# Minibinder mutations against an HTH arsR-type domain-containing protein

The target is a bacterial HTH arsR-type domain-containing protein.

Target sequence: MTIDLELTPKQKRPAGERCCEPVVYPDVDREQAIRLAEVAKALGDPIRLQLVDVLRRHAGKVCVCELVPLFDVSQPTLSHHLKKLRDAGLVDSERRGLWAYYYVLPHALGELGAWLR

Starting binder sequence: DKMEEYINRVYAEVDAMSKEEAREFMERLPAVVDKEFAGPEDDEDIKAIVKSMLANKIQKKLQ

Backbone model:
């Protein structure tokens, strides 16, 4: 067996000065870290940031027909961005007749903002 | 490309329609889009965007 296993088998940790203040366990547990990482990945694109900015400032839900003209990208590209935002829990969609509406979900943004403060 | 080309083509067709033709087209619109975007890459989000863009165009025509 090549992985020996006694990474600190025979020596006490040397006594001496520390290089820095002692480190502590992360405040963010693993499950929260996973959620925040997915939100951060989804926001890691200028168009997706701008989409969330437009939607979070709007009082109600926004028809996709109003979103497309705001951005200099194709409709399929915008659809891709909206899907990434929805999969990360940042936005959702709702059908009203023939029209698709998008809106911000508050929980993911709130959690990220709380962590950053 | 496929989505953008389709939307632009139908926009031109709507511009050429009478209001009565546009009303009839609005009623058929869901089925027309569903048939045009029936491929495996054409998910519900793509169809919803196409329907929204075309419905908005037709609605403006009818005003």
């Amino acid at each position: 067996m090549t992985i020996d296993l006694e990474l600190t088998p025979k020596q006490k940790r040397p006594a001496g000065e520390r290089c820095c203040e002692p480190v502590v366990y992360p405040d963010v547990d693993r499950e929260q870290a996973i959620r925040l990482a997915e939100v951060a990945k989804a926001l890691g694109d200028p168009i997706r940031l701008q989409l969330v900015d437009v939607l979070r400032r709007h009082a109600g839900k926004v028809c996709v027909c109003e979103l497309v003209p705001l951005f200099d990208v194709s409709q399929p590209t915008l659809s891709h961005h909206l899907k990434k935002l929805r999969d990360a829990g940042l936005v959702d969609s709702e059908r009203r007749g023939l029209w698709a509406y998008y809106y911000v979900l508050p929980h993911a943004l709130g959690e990220l903002g709380a962590w950053l403060r | 490309d496929k989505m953008e080309e389709y939307i632009n083509r139908v926009y031109a067709e709507v511009d050429a329609m009478s209001k009565e033709e546009a009303r009839e087209f609005m009623e058929r619109l869901p089925a027309v889009v569903d048939k045009e975007f029936a491929g495996p890459e054409d998910d519900e989000d793509i169809k919803a965007i196409v329907k929204s863009m075309l419905a908005n165009k037709i609605q403006k025509k009818l005003q």

All structures and binding effects described here are computed predictions, not measurements.

## Helix 3 and its surroundings

The first mutant is A55N. In the starting design, which serves as the parent, A55 sits on helix 3 with its methyl group against target L98 and W99. The predicted verdict on this variant is a severely impaired binder. It has no reliable bound structure, but a larger, polar amide probably fits poorly against those hydrophobic side chains.

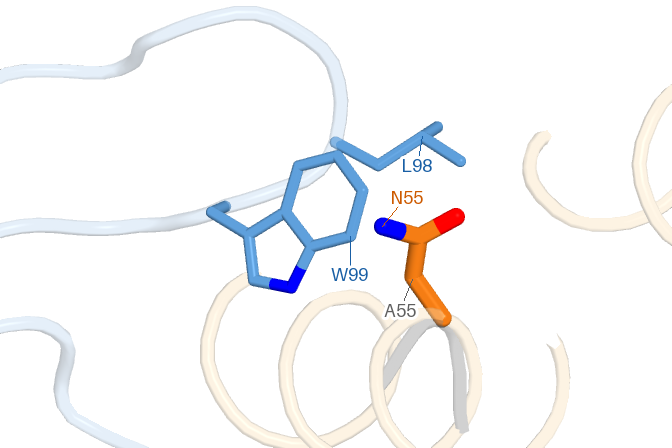
A55N laid onto the parent's pose, with the old side chain in gray, the new one in orange and target L98 and W99 in blue. Only one of the repeated predictions is pictured each time, with dashes for its possible hydrogen bonds; only those that persist from model to model count as bonds in the text.

S52T lies a turn earlier, where the serine rests against target W99 and hydrogen bonds to the backbone of target A100. Predicted binding is much worse, and the binder cannot be placed with confidence. Threonine keeps the hydroxyl, so its extra methyl may crowd the site or turn that hydroxyl away from its partner.

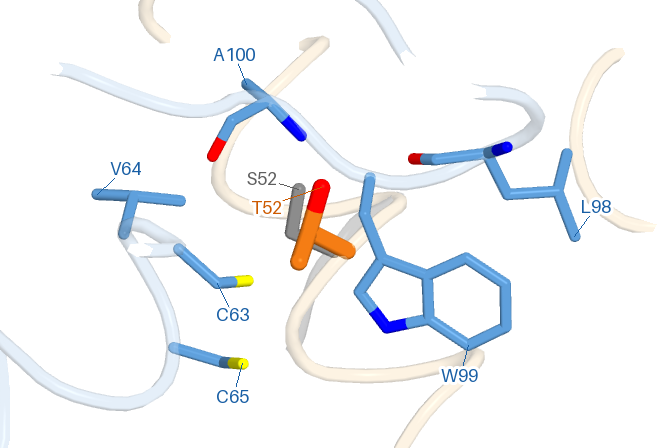
S52T overlaid on the parent's pose, with target residues including C65, W99 and A100.

D45L replaces the helix 3 aspartate that forms a salt bridge with target R86. Against this target, it makes for a far worse binder in the prediction. No dependable pose emerges, though the lost charge is a likely cause, since leucine cannot pair with arginine as a carboxylate does.

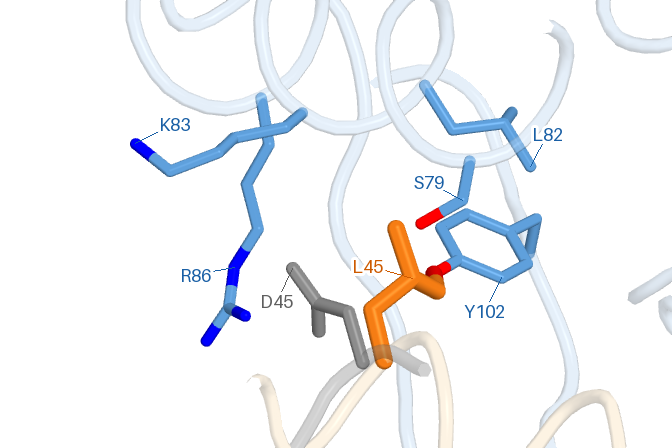
D45L beside target S79, L82, K83, R86 and Y102.

V32I slightly enlarges a helix 2 residue that has no consistent contact with the target. The variant is expected to keep about the same affinity. Isoleucine makes no lasting contact either, which probably explains the indifference, and the parent keeps V32.

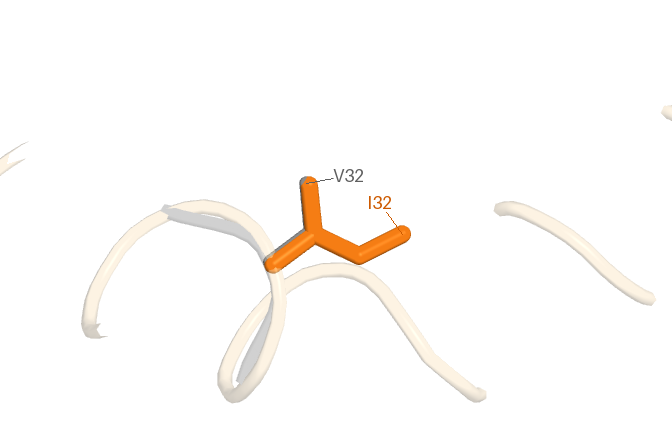
V32I, with no target residue near enough to be drawn.

D43P/A55M changes a binder loop residue with no stable target contact, together with the alanine facing target L98 and W99. The computed verdict is a badly impaired binder, with no trustworthy pose. Methionine may be too bulky, or proline may distort the loop, and this pair cannot separate the two.

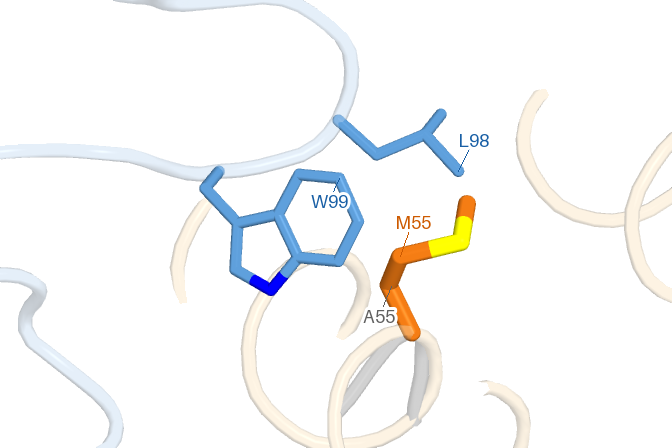
The A55M mutation of D43P/A55M on the parent's pose, beside target L98 and W99.

E4L/A55M combines the same methionine with a change on helix 1, where E4 only grazes target S74 and Q75. Modelled binding worsens sharply, and the bound arrangement is uncertain. As the shared mutation, A55M is the natural suspect in both double mutants, although it is never tested alone.

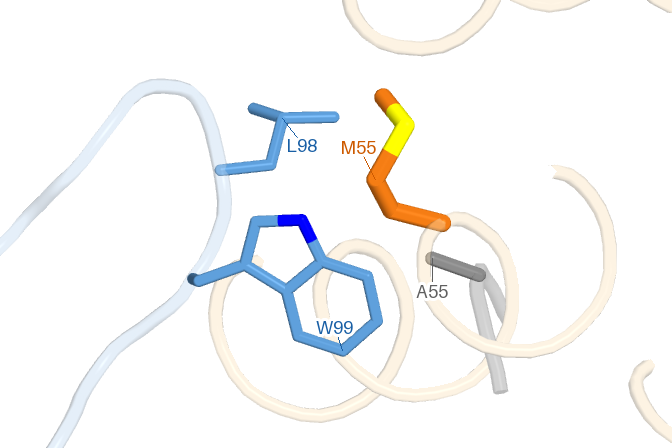
The A55M mutation of E4L/A55M, with target L98 and W99.

A48R puts a long, positive side chain on helix 3, where alanine lies against target R95. This makes for a worse predicted binder. With no convincing complex to inspect, crowding and repulsion between the arginines are both plausible reasons.

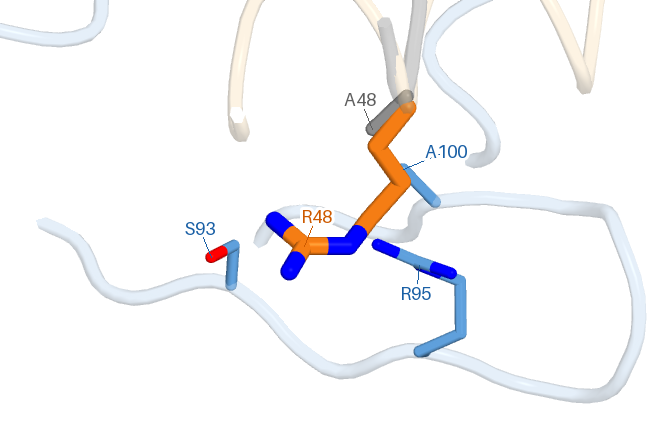
A48R laid onto the parent's pose near target S93, R95 and A100.

A55G removes the methyl that meets target L98 and W99. The variant is predicted to lose a great deal of affinity, and its placement is unresolved. Glycine offers less packing surface and tends to destabilize helices. Taken with the larger replacements, this suggests that alanine is close to the size the site can use.

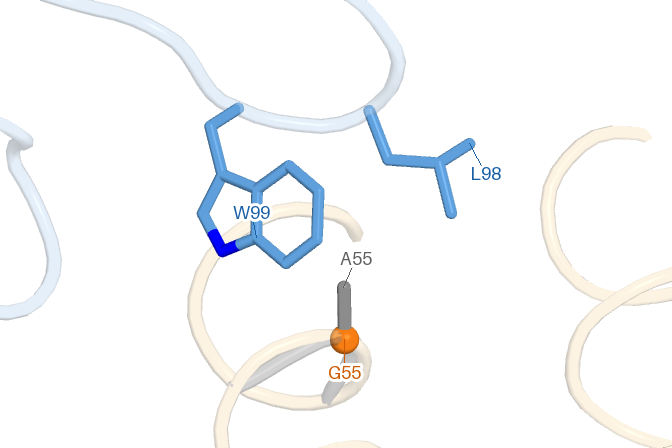
A55G superimposed on the parent's pose, with target L98 and W99.

D45P exchanges the binder's salt-bridge partner for target R86 with a proline. The predicted verdict is a greatly impaired binder, without a well-defined pose. Proline may disturb helix 3, but it also removes the carboxylate, as leucine does, which is the simpler explanation for both. The starting design remains the parent.

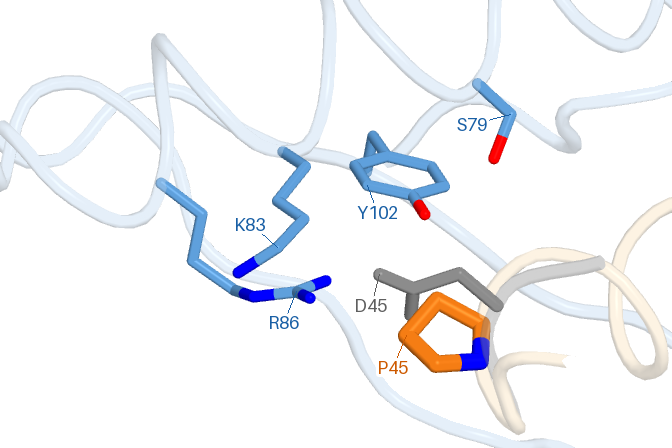
D45P on the parent's pose, near target S79, K83, R86 and Y102.

## Around target R95 and L98

P30E changes a helix 2 proline that leans on target L98. Predicted binding improves, and this mutant becomes the parent. E30 forms a salt bridge with target R95, so the gain probably comes from giving that arginine an opposite charge. Taking a proline out of a helix may also help.

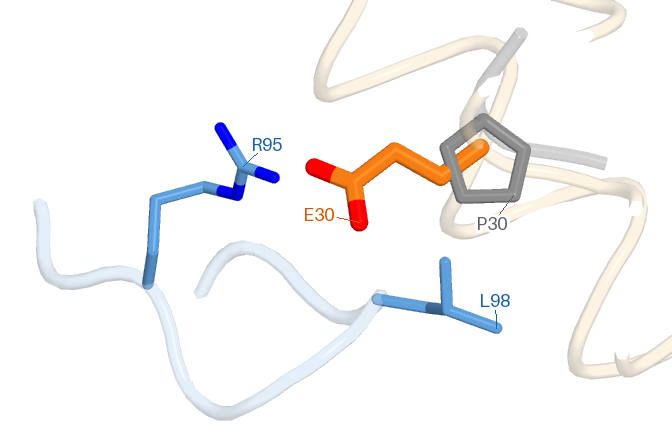
P30E with target R95 and L98.

K51R, made on the P30E parent, alters a helix 3 lysine whose positive charge sits close to target R95. It makes for a far better binder in the model and is carried forward. R51 still has a like charge near R95, but it now packs against target R95 and L98 and hydrogen bonds to the L98 backbone. Its broad, flat guanidinium group may offer enough contact to outweigh the repulsion.

The wider interface shifts too, which may contribute. Binder E30 packs against target R95, binder D43 meets target K83, and binder E44 forms a salt bridge with target R86. Meanwhile, binder S52 loses hydrogen bonding to the target's L98 backbone, and binder M53 loses contact with target C65.

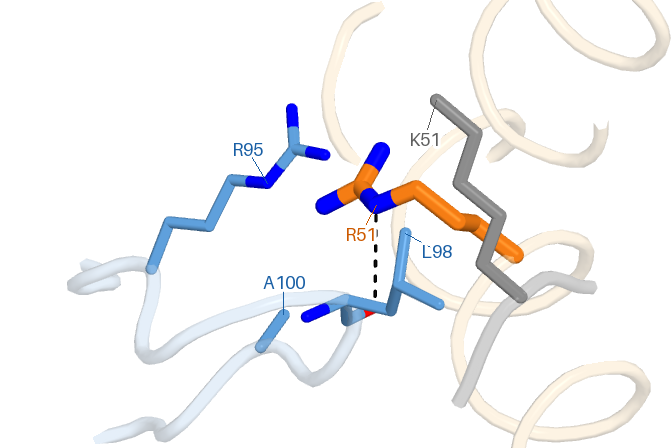
K51R with target R95, L98 and A100.

## Along the target's helices

M53S shortens a helix 3 methionine that lies against target V68 and Q75 in this parent. The variant loses predicted affinity. Serine only just reaches Q75, and binder I7 also loses its packing there. New contacts from binder L29 to target L98 and binder N56 to target W99 apparently do not make up for the long, nonpolar side chain.

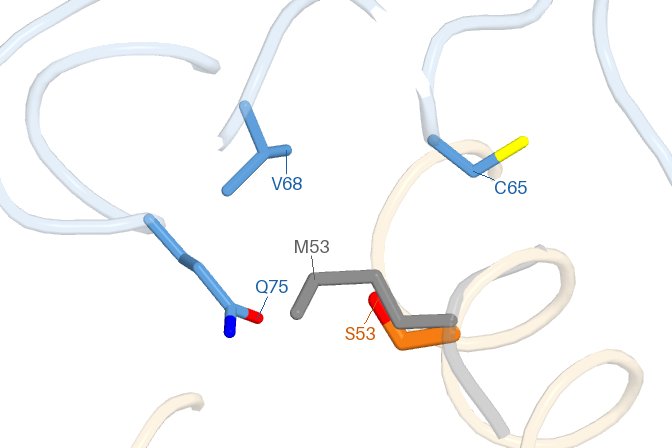
M53S with target C65, V68 and Q75.

L29A/I46T changes two lightly engaged residues: L29 on helix 2 brushes target L98, and I46 on helix 3 brushes target S79. The computed verdict is an improved binder, and both mutations join the parent. A29 remains marginal, while T46 hydrogen bonds to S79 through both side chain and backbone. A small polar residue plausibly suits that serine, but neither mutation is tested separately, so the credit belongs to the pair.

Elsewhere, binder E30 and A48 gain packing against target L98 and Y102, respectively, and binder N56 hydrogen bonds to target W99. The binder's E44 salt bridge and R51's contacts with target L98 disappear, suggesting that neither is indispensable.

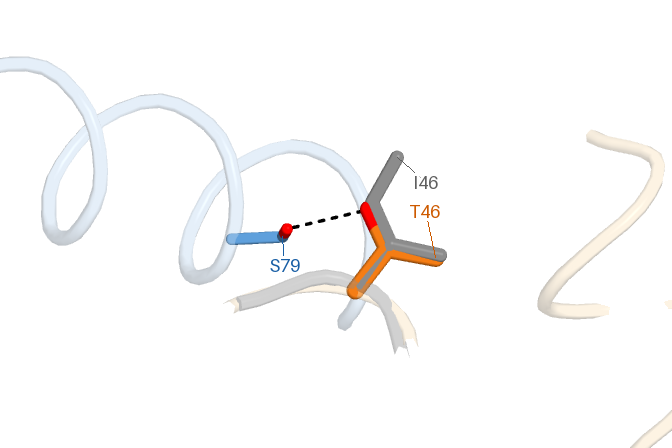
The I46T mutation of L29A/I46T, beside target S79.

I49F puts an aromatic ring on helix 3, where isoleucine nestles among target V64, Q75, L78 and S79. Binding is predicted to worsen. F49 keeps those neighbors and adds target V68 and L82, and binder S52 and M53 gain contacts too. However, binder D45 loses its packing against target L82 and Y102, and binder T46 loses its backbone hydrogen bond to target S79. The ring seems to win its extra contact at the expense of the polar interactions next door.

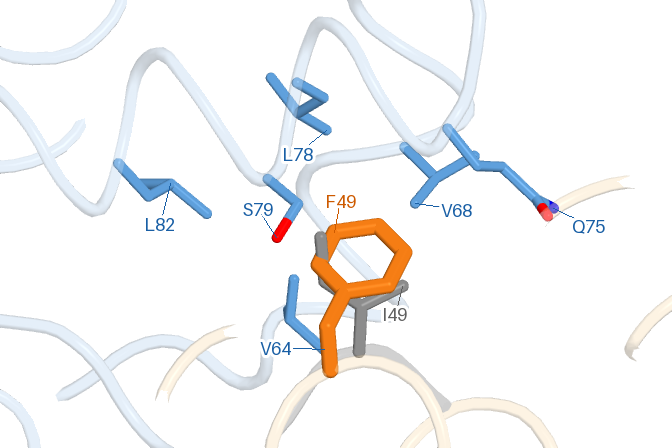
I49F among target V64, V68, Q75, L78, S79 and L82.

## The target's charged side chains: K83, R86 and R95

D43I/D45N neutralizes two binder aspartates. Loop residue D43 touches target K83, while D45 packs against target L82, K83, R86 and Y102, with a salt bridge to R86 and a hydrogen bond to Y102. The pair makes for a far worse predicted binder, with no reliable docking arrangement. Asparagine keeps roughly aspartate's shape without its charge, so the result fits a need for charge at 45, though D43I may share the blame.

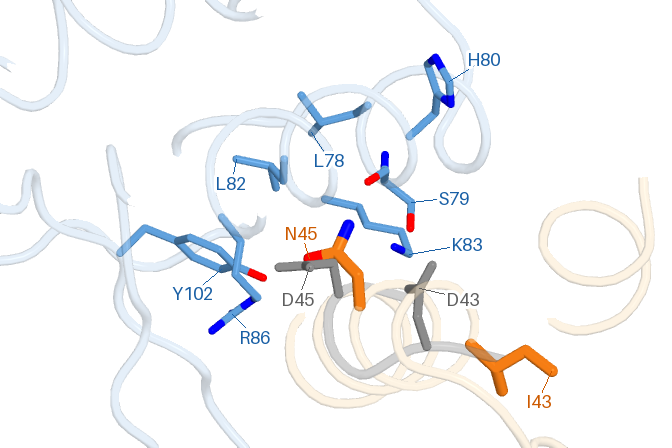
D43I/D45N laid onto the parent's pose, with target residues including L82, K83, R86 and Y102.

D45Q changes only the aspartate that bonds to target R86 and Y102. The variant is predicted to lose much of its affinity. Q45 still touches target K83 and hydrogen bonds to the side chain and backbone of target S79, but it no longer engages R86 or Y102. Binder M3, D43 and T46 lose contacts as well. Neutral hydrogen bonds appear to be a poor substitute for the carboxylate's interactions, consistent with every other replacement here.

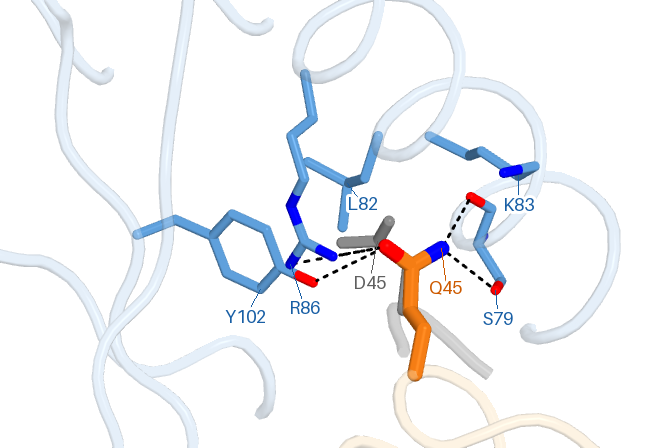
D45Q with target S79, L82, K83, R86 and Y102.

R51Q replaces the binder arginine that packs against target R95 despite their shared charge. The predicted verdict is an impaired binder, so the parent keeps R51. Glutamine removes the like-charge pairing and hydrogen bonds to R95, but gives up the packing. Binder E44 regains its salt bridge to target R86 while coming close to the negatively charged target D92. Since arginine outperforms both lysine and glutamine, its shape and packing probably matter more than charge alone.

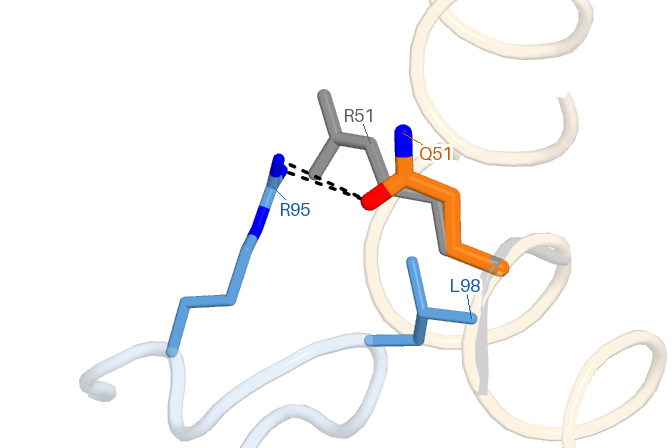
R51Q with target R95 and L98.

## The whole interface

The best design in the series carries L29A/P30E/I46T/K51R. It is predicted to bind far better than the starting design, and its interface is modelled with confidence.

Final binder sequence: DKMEEYINRVYAEVDAMSKEEAREFMERAEAVVDKEFAGPEDDEDTKAIVRSMLANKIQKKLQ

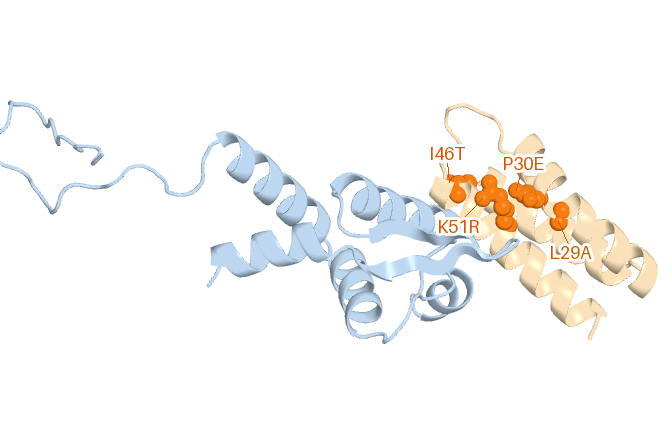
The final complex, with the target in pale blue, the binder in pale orange and the side chains of L29A/P30E/I46T/K51R as orange spheres.

The predictions favor an interface carried by binder helix 3. They call for aspartate at 45 to meet target R86 and Y102, serine at 52 to reach the target's A100 backbone, and alanine at 55 against target L98 and W99. Between them, alanine at 48, isoleucine at 49 and methionine at 53 each fare better than the alternative tried. Binder M3, I7, N56 and Q59 also make contact, but their preferences are untested.

Around target R95, the favored binder residues are glutamate at 30 for a salt bridge and arginine at 51 for packing. Threonine at 46, facing target S79, is favored in combination with alanine at 29.

The changes to avoid, on these predictions, are removing the charge at 45, branching the side chain at 52, enlarging or shrinking 55, and trimming 53 to serine. Arginine at 48, phenylalanine at 49 and glutamine at 51 are also disfavored. This target appears to reward a close fit and well-placed charges more than added bulk.